# Redesigning a minibinder against a bacterial macro domain-containing protein

The target is a bacterial macro domain-containing protein.

Target sequence: MKRVSARYIDKLADNEIFVFGSNTQGAHGGGAAKMAMNFGAIYGKPFGLQGKTFAIPTIDYTKSGKMSIESIKEYVDKFLDFTKENKDKKFLVTEIGCGIAGFKVSDIAPLFKEAIKDKYDNVYLPQSFIDYLMK

Starting binder: MSEELKRLIEKYGERLVELFRRGDLEGIRRVTAEMLEEGRRLSIDEAFMLINEVMYDINQSVDGIPEAAYLTFFRQAMAFMREMENQ

Predicted complex (target, then binder):
Amino acid sequence: MKRVSARYIDKLADNEIFVFGSNTQGAHGGGAAKMAMNFGAIYGKPFGLQGKTFAIPTIDYTKSGKMSIESIKEYVDKFLDFTKENKDKKFLVTEIGCGIAGFKVSDIAPLFKEAIKDKYDNVYLPQSFIDYLMK
Amino acid sequence: MSEELKRLIEKYGERLVELFRRGDLEGIRRVTAEMLEEGRRLSIDEAFMLINEVMYDINQSVDGIPEAAYLTFFRQAMAFMREMENQ
């Protein structure tokens, strides 16, 4: 697959959407979430399109332990549905959940398996996810 | 990415991956604290990158991480980030 998002994204073209991992409170205070604020993310909004960004919750600071994969999958499924309705935009997916949220690529990448298909031709994935899905 | 940040990610990634493999909670607590103390010299953005990249290395290198080990790292990292934001 040729639809690869860069590991580090510091600039966005006009039709590009930065897809980042958020906390369930929408407290976009650090890391990718803070970078997302520069692209128009909305403090207090944990999920969805906001400015030139799309937030997907992968961590809940109010609970001990990691979020369930099932909860993250529900958000990812909604994200993928959104991309089909917004073909004028390119969604640059980052390695959501794979840092402080505590997940392996092998935990998260399968949630994006459908995004390899041609009908998701506006979804760009991290190379690590593509490598996992295509092996 | 600054040279200092790259050095710290490599240094603490190696040390913490090993401690996580052993399940050494006290080692994780001590070395995480050491990493965060060195991280005080970084910008808040680079400090978050340090934390996130080290945890990324742990996630990809270590199978079956116990919740207690994860929380030992996580809670210190979050307290540090709140402290950095308040300065």

Every structure and outcome here comes from computational prediction, and none has been confirmed by experiment.

## Round 1: F48D + N59F + L71M

One would expect the F48D + N59F + L71M variant to bind far more weakly than the starting design, our first template. No reliable bound structure emerges for it.

In the template, Asn59 on the binder's third helix hydrogen-bonds to the backbone of target Cys98, Gly99 and Phe103, all in one loop. A phenylalanine side chain cannot make those bonds. Binder Phe48 lies against target Gly30 and Gly31, a surface that offers aspartate no charged partner, while binder Leu71 only grazes target Ser64. The first two substitutions are the likelier culprits, and the template stays.

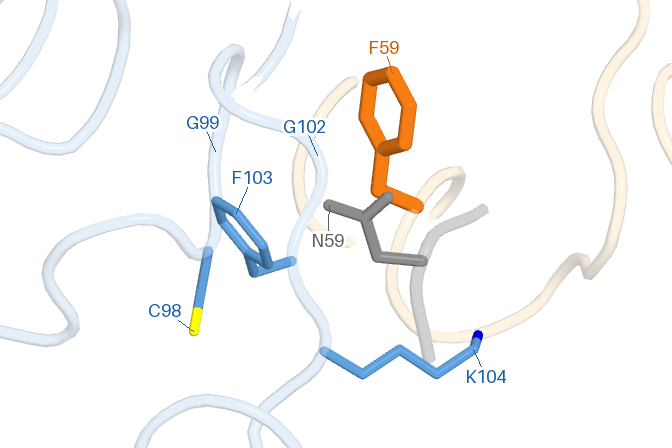
N59F beside target Cys98, Gly99, Gly102, Phe103 and Lys104, with the old side chain in gray, the new one in orange and target residues in blue. Here and below, any dashes link polar atoms that lie close in one sampled model; the text follows the consensus of the predictions, so the two can differ.

## Round 2: D63P + L71G + E85Q

Here's my read on the prediction for D63P + L71G + E85Q: probably no real difference in affinity.

Proline in the binder's loop gives up Asp63's salt bridge to target Lys104. On the fourth helix, Gly71 brushes target Ser64 as leucine did, and Gln85 loses a faint contact with target Gly29. Binder Ile51 and Asn52 pick up packing against target Ile100. Either that compensates or the salt bridge is worth little. The template is unchanged.

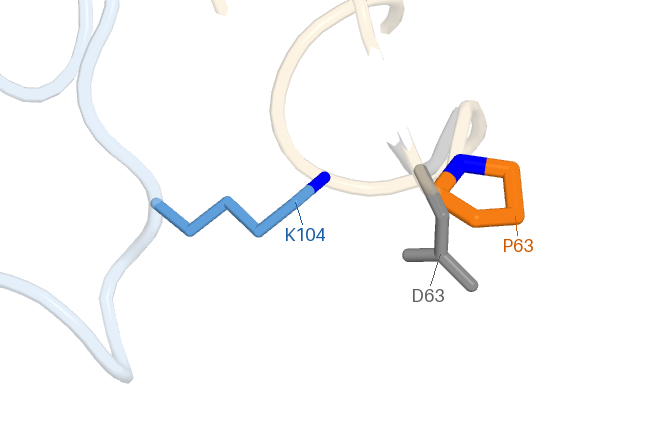
D63P next to target Lys104.

## Round 3: Y12W + N52E

Following Y12W + N52E, the binder is predicted to bind more strongly.

Binder position 12, on the first helix, has no lasting target contact as either tyrosine or tryptophan. On the third helix, Glu52 keeps asparagine's packing on target Gly99 and its hydrogen bond to the Ile100 backbone, and now packs against Ile100 too. The longer side chain may fit this loop better, although an indirect contribution from Trp12 is possible. Both substitutions enter the template.

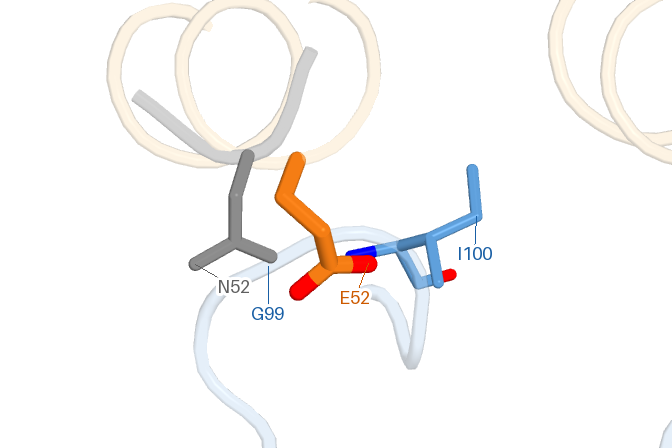
N52E with target Gly99 and Ile100.

## Round 4: G13S + M55F

With G13S + M55F, the modelled binder holds the target much less firmly.

Binder position 13 stays clear of the target. Met55, on the third helix, rests on both target Gly99 and Ile100, whereas Phe55 reaches only Ile100. One turn along, binder Asn59 loses its bonds to the Cys98 and Gly99 backbone and its packing on Phe103. New contacts appear with target Arg7 and Tyr8, but the looser grip on the loop seems to matter more. Neither substitution is kept.

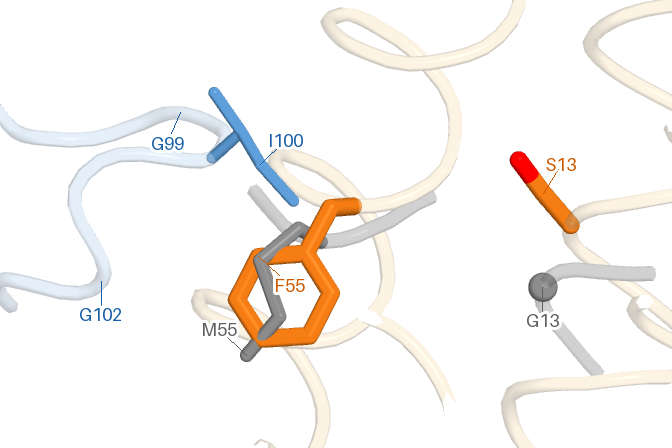
M55F and G13S, shown with target Gly99, Ile100 and Gly102.

## Round 5: D45M + N59Q

Compared with the template, D45M + N59Q is expected to bind far more weakly, and it yields no trustworthy complex.

Methionine cannot replace the salt bridge between Asp45, on the binder's third helix, and target Lys34. Glutamine keeps Asn59's amide but adds a carbon, which could push it out of register with the target backbone at Cys98 and Gly99. Without a dependable structure that remains a guess, and the template stands.

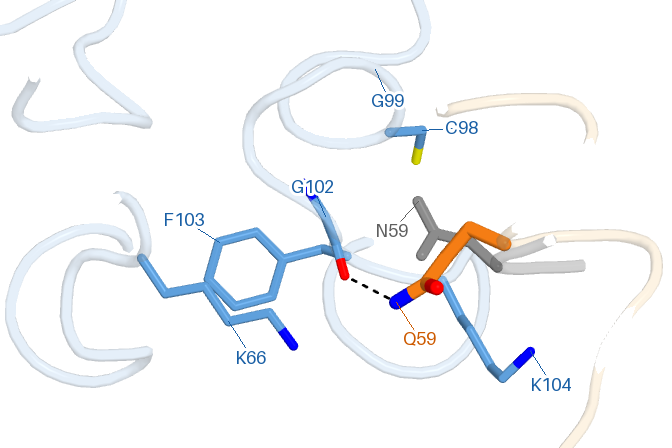
N59Q among target Lys66, Cys98, Gly99, Gly102, Phe103 and Lys104.

## Round 6: G13S + D45E + M55F

For G13S + D45E + M55F, the computed result points to a large loss in affinity.

Binder Glu45 preserves the packing and salt bridge with target Lys34, and Ser13 again makes no steady contact. As in round 4, Phe55 touches target Ile100 but misses Gly99. Binder Glu52 and Asn59 also lose hold of Gly99, and added contacts with target Arg7 and Gly29 apparently cannot make up for it. The variant is dropped.

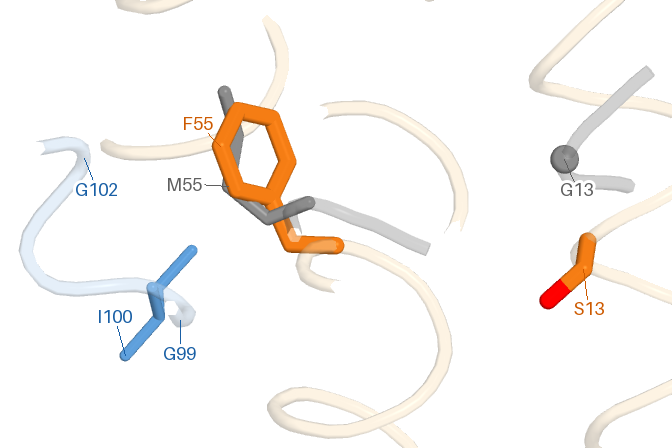
M55F and G13S near target Gly99, Ile100 and Gly102.

## Round 7: F48I + M55K + F74V

After F48I + M55K + F74V, predicted binding is much weaker.

Binder Ile48 contacts target Gly31 and Lys34 in place of Gly30, and binder Asp45 loses its salt bridge. Lys55 keeps target Gly99 but abandons Ile100, a greasy side chain poorly suited to a charged neighbor. On the binder's fourth helix, Val74 still meets Ile100 but no longer reaches target Ile59. Thinner hydrophobic packing is a plausible shared cause, and the template remains.

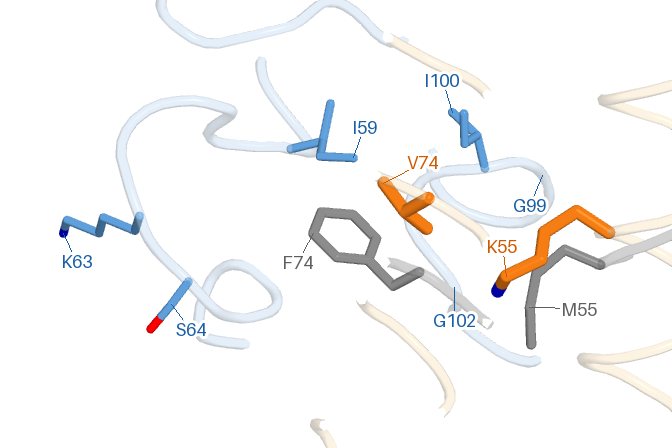
M55K and F74V with target Ile59, Lys63, Ser64, Gly99, Ile100 and Gly102.

## Round 8: Q60I + F73V

With Q60I + F73V, the binder is predicted to hold the target less firmly.

Gln60, late in the binder's third helix, packs on target Lys104 and hydrogen-bonds to the Val105 backbone. Isoleucine does neither, and binder Asp63's salt bridge goes as well. On the fourth helix, the smaller Val73 loses phenylalanine's contact with target Ile100. These losses may add up, but their separate costs are unknown. We keep the template.

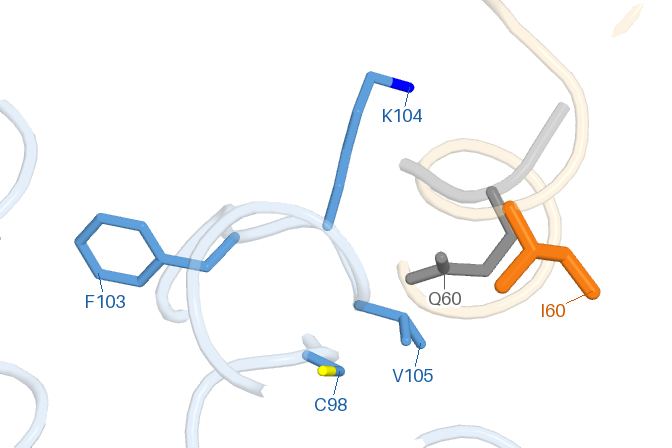
Q60I beside target Cys98, Phe103, Lys104 and Val105.

## Round 9: D45F + Y70F

One would expect D45F + Y70F to bind more weakly than the template.

Binder Phe45 trades the salt bridge with target Lys34 for packing on Met35. On the fourth helix, Phe70 keeps tyrosine's contacts with target Lys66, Ala101 and Gly102, but has no hydroxyl to bond to the Ile100 backbone. Extra packing elsewhere does not seem to repay the lost polar interactions, and neither substitution carries forward.

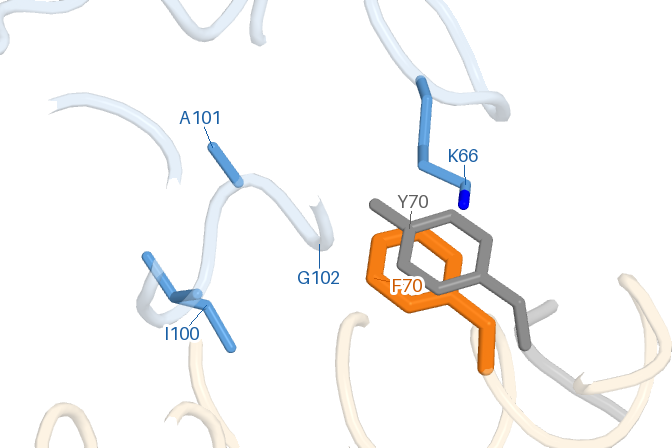
Y70F against target Lys66, Ile100, Ala101 and Gly102.

## Round 10: E52K + Y70M

My read on the prediction for E52K + Y70M is a steep drop in affinity, with no convincing bound arrangement.

Binder Glu52 and Tyr70 both hydrogen-bond to the backbone of target Ile100. Lysine reverses the charge at 52, and methionine removes both the ring and the hydroxyl at 70. Disturbing the two together may leave this part of the loop unanchored. The template holds.

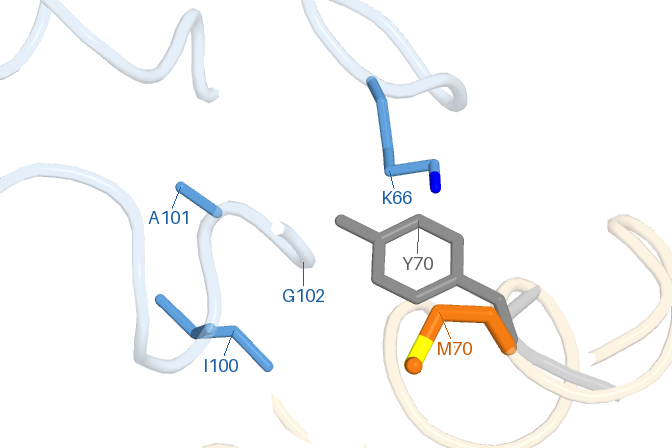
Y70M, laid onto the earlier design's pose, with target Lys66, Ile100, Ala101 and Gly102.

## Round 11: E52R + Y70K + F74H

Following E52R + Y70K + F74H, the binder is expected to bind far more weakly, and again its placement is unreliable.

Binder position 52 turns positive once more. Lys70 would bring another positive charge close to target Lys66, and His74 puts a polar ring where phenylalanine covered target Ile59 and Ile100. Repulsion and poorer packing are both reasonable suspects. The template is retained.

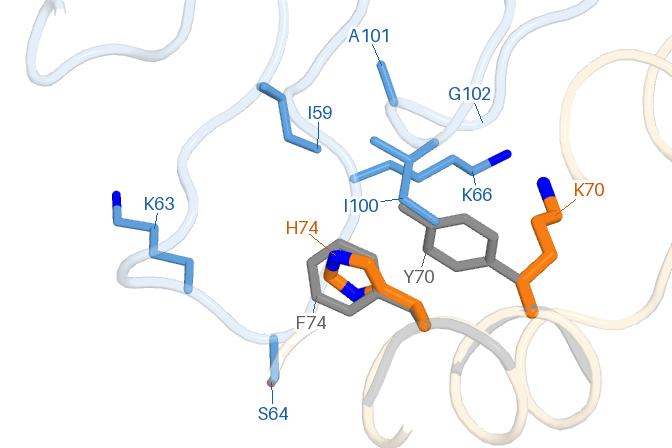
Y70K and F74H, laid onto the earlier design's pose, with target Ile59, Lys63, Ser64, Lys66, Ile100, Ala101 and Gly102.

## Round 12: Q60D + D63Q + M78V

With Q60D + D63Q + M78V, the modelled binder holds the target about as firmly as before.

Binder Asp60 loses glutamine's contacts with target Lys104 and Val105, and Gln63 only skims Lys104. Val78, on the fourth helix, packs on target Tyr61 as methionine did, while binder Phe73 slips off Ile100. Much the same contacts vanished in round 8, so their loss alone does not explain that result. The template does not change.

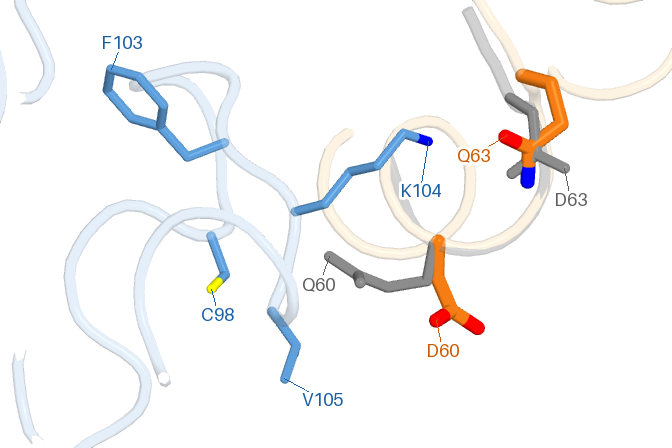
Q60D and D63Q with target Cys98, Phe103, Lys104 and Val105.

## Round 13: E52N + N59T

The E52N + N59T variant is expected to bind much more weakly than the template.

Binder Asn52 still bonds to and packs on target Ile100, but lacks the Gly99 contact. Thr59 packs along target Gly102, Phe103 and Lys104 and keeps its main-chain bond to Lys104, yet the bonds to Cys98 and Gly99 are gone. Threonine is probably too short to supply them. Since the starting design already had Asn52, I suspect N59T most. Both are set aside.

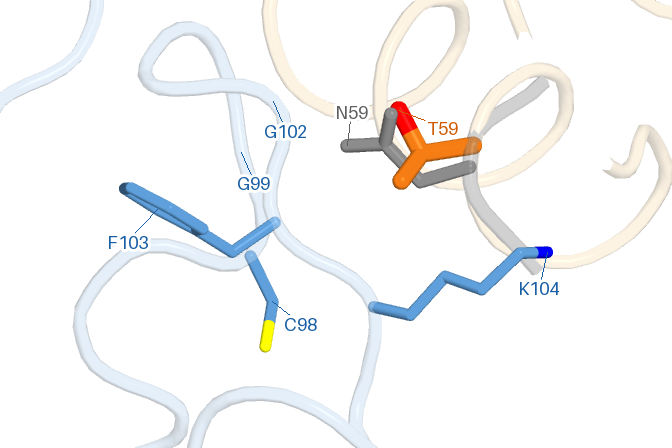
N59T alongside target Cys98, Gly99, Gly102, Phe103 and Lys104.

## Round 14: D63E + M78E

For D63E + M78E, the prediction suggests a gain in affinity.

Binder Glu63 only brushes target Lys104, giving up the salt bridge, and Glu78 maintains the packing on target Tyr61. Elsewhere on the binder, Tyr70 adds a hydrogen bond to the target's Ala101 backbone, and Met81 settles on Ile100 as Phe73 leaves it. The benefit may come from this rearrangement along the fourth helix, though it cannot be assigned to either substitution. Both join the template.

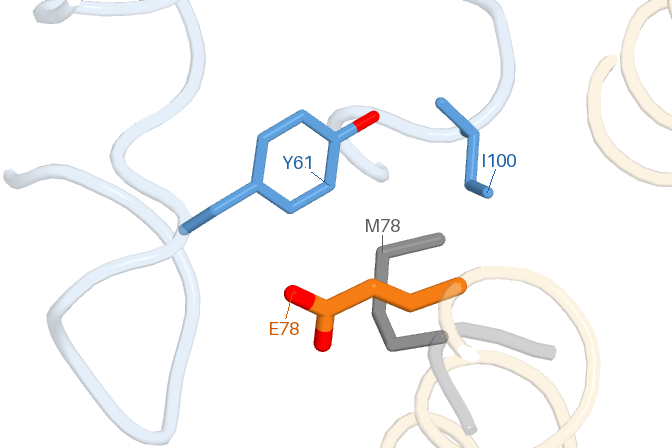
M78E with target Tyr61 and Ile100.

## Round 15: M55F + E63D

After M55F + E63D, computed binding is far weaker.

Binder Asp63 restores the salt bridge to target Lys104, and Asn59 and Gln60 gain bonds to the backbone of target Gly102 and Phe103. But Phe55 again covers only Ile100, while binder Glu52 and Asn59 lose their contacts with Gly99. The pattern from rounds 4 and 6 suggests that letting go of Gly99 is costly. The template stays.

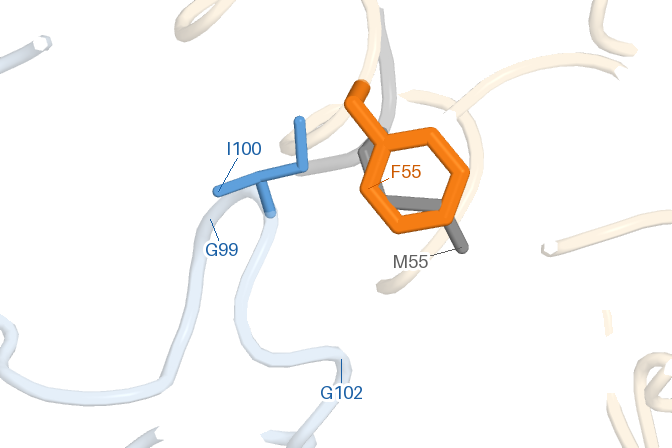
M55F near target Gly99, Ile100 and Gly102.

## Round 16: M55F + E63D + F73M

With M55F + E63D + F73M, the binder is predicted to hold the target more firmly than the template does.

This time binder Phe55 packs on both target Gly99 and Ile100, and Asn59 keeps its backbone bonds, although Glu52 still loses Gly99. Binder Asp63 pairs with target Lys104, and Gln60 gains a bond to the Phe103 backbone.

The only difference from round 15 is F73M, so it accounts for the turnaround in this setting, even though neither Phe73 nor Met73 steadily touches the target here. A flexible methionine may leave room inside the binder for the Phe55 ring to seat properly. All three substitutions are kept.

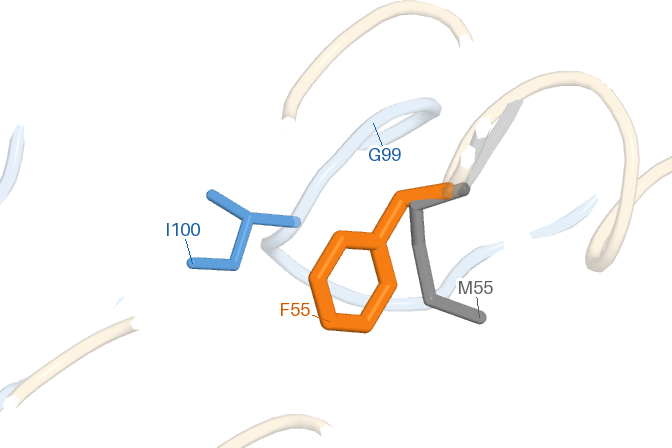
M55F against target Gly99 and Ile100.

## The resulting design

The round 16 variant is the best overall. It differs from the start by Y12W + N52E + M55F + F73M + M78E, and is predicted to bind far more strongly, through a confidently modelled interface.

Final binder: MSEELKRLIEKWGERLVELFRRGDLEGIRRVTAEMLEEGRRLSIDEAFMLIEEVFYDINQSVDGIPEAAYLTMFRQAEAFMREMENQ

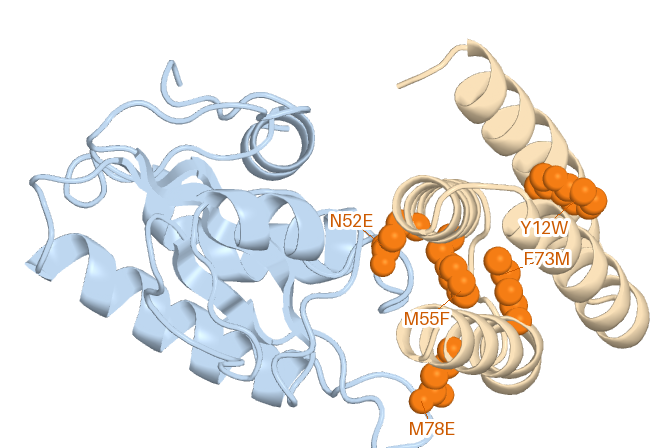
The whole final complex, with the target in pale blue, the binder in pale orange and side chains that differ from the start as orange spheres.

## What this target wants

The predictions favor a close grip on the target loop from Cys98 to Lys104, combining hydrogen bonds to its backbone with hydrophobic cover for Ile100. On the binder, that means asparagine at 59, glutamate at 52 and tyrosine at 70. Position 55 needs a nonpolar side chain that spans target Gly99 and Ile100: methionine, or phenylalanine when paired with Met73.

Around this core, the favored designs keep binder Phe48 on the target's glycine-rich loop, Phe74 against target Ile59 and Ile100, and an acid at 45 facing target Lys34. Binder positions 63 and 78 accept varied side chains, and the salt bridge to Lys104 appears optional.

The predictions disfavor replacing binder Asn59, putting positive charge at 52, 55 or 70, shrinking the aromatics at 48 and 74, and using Phe55 alongside Phe73. These substitutions all came with others, so the case is strongest where a pattern repeats, as it does for Asn59 and the hold on target Gly99.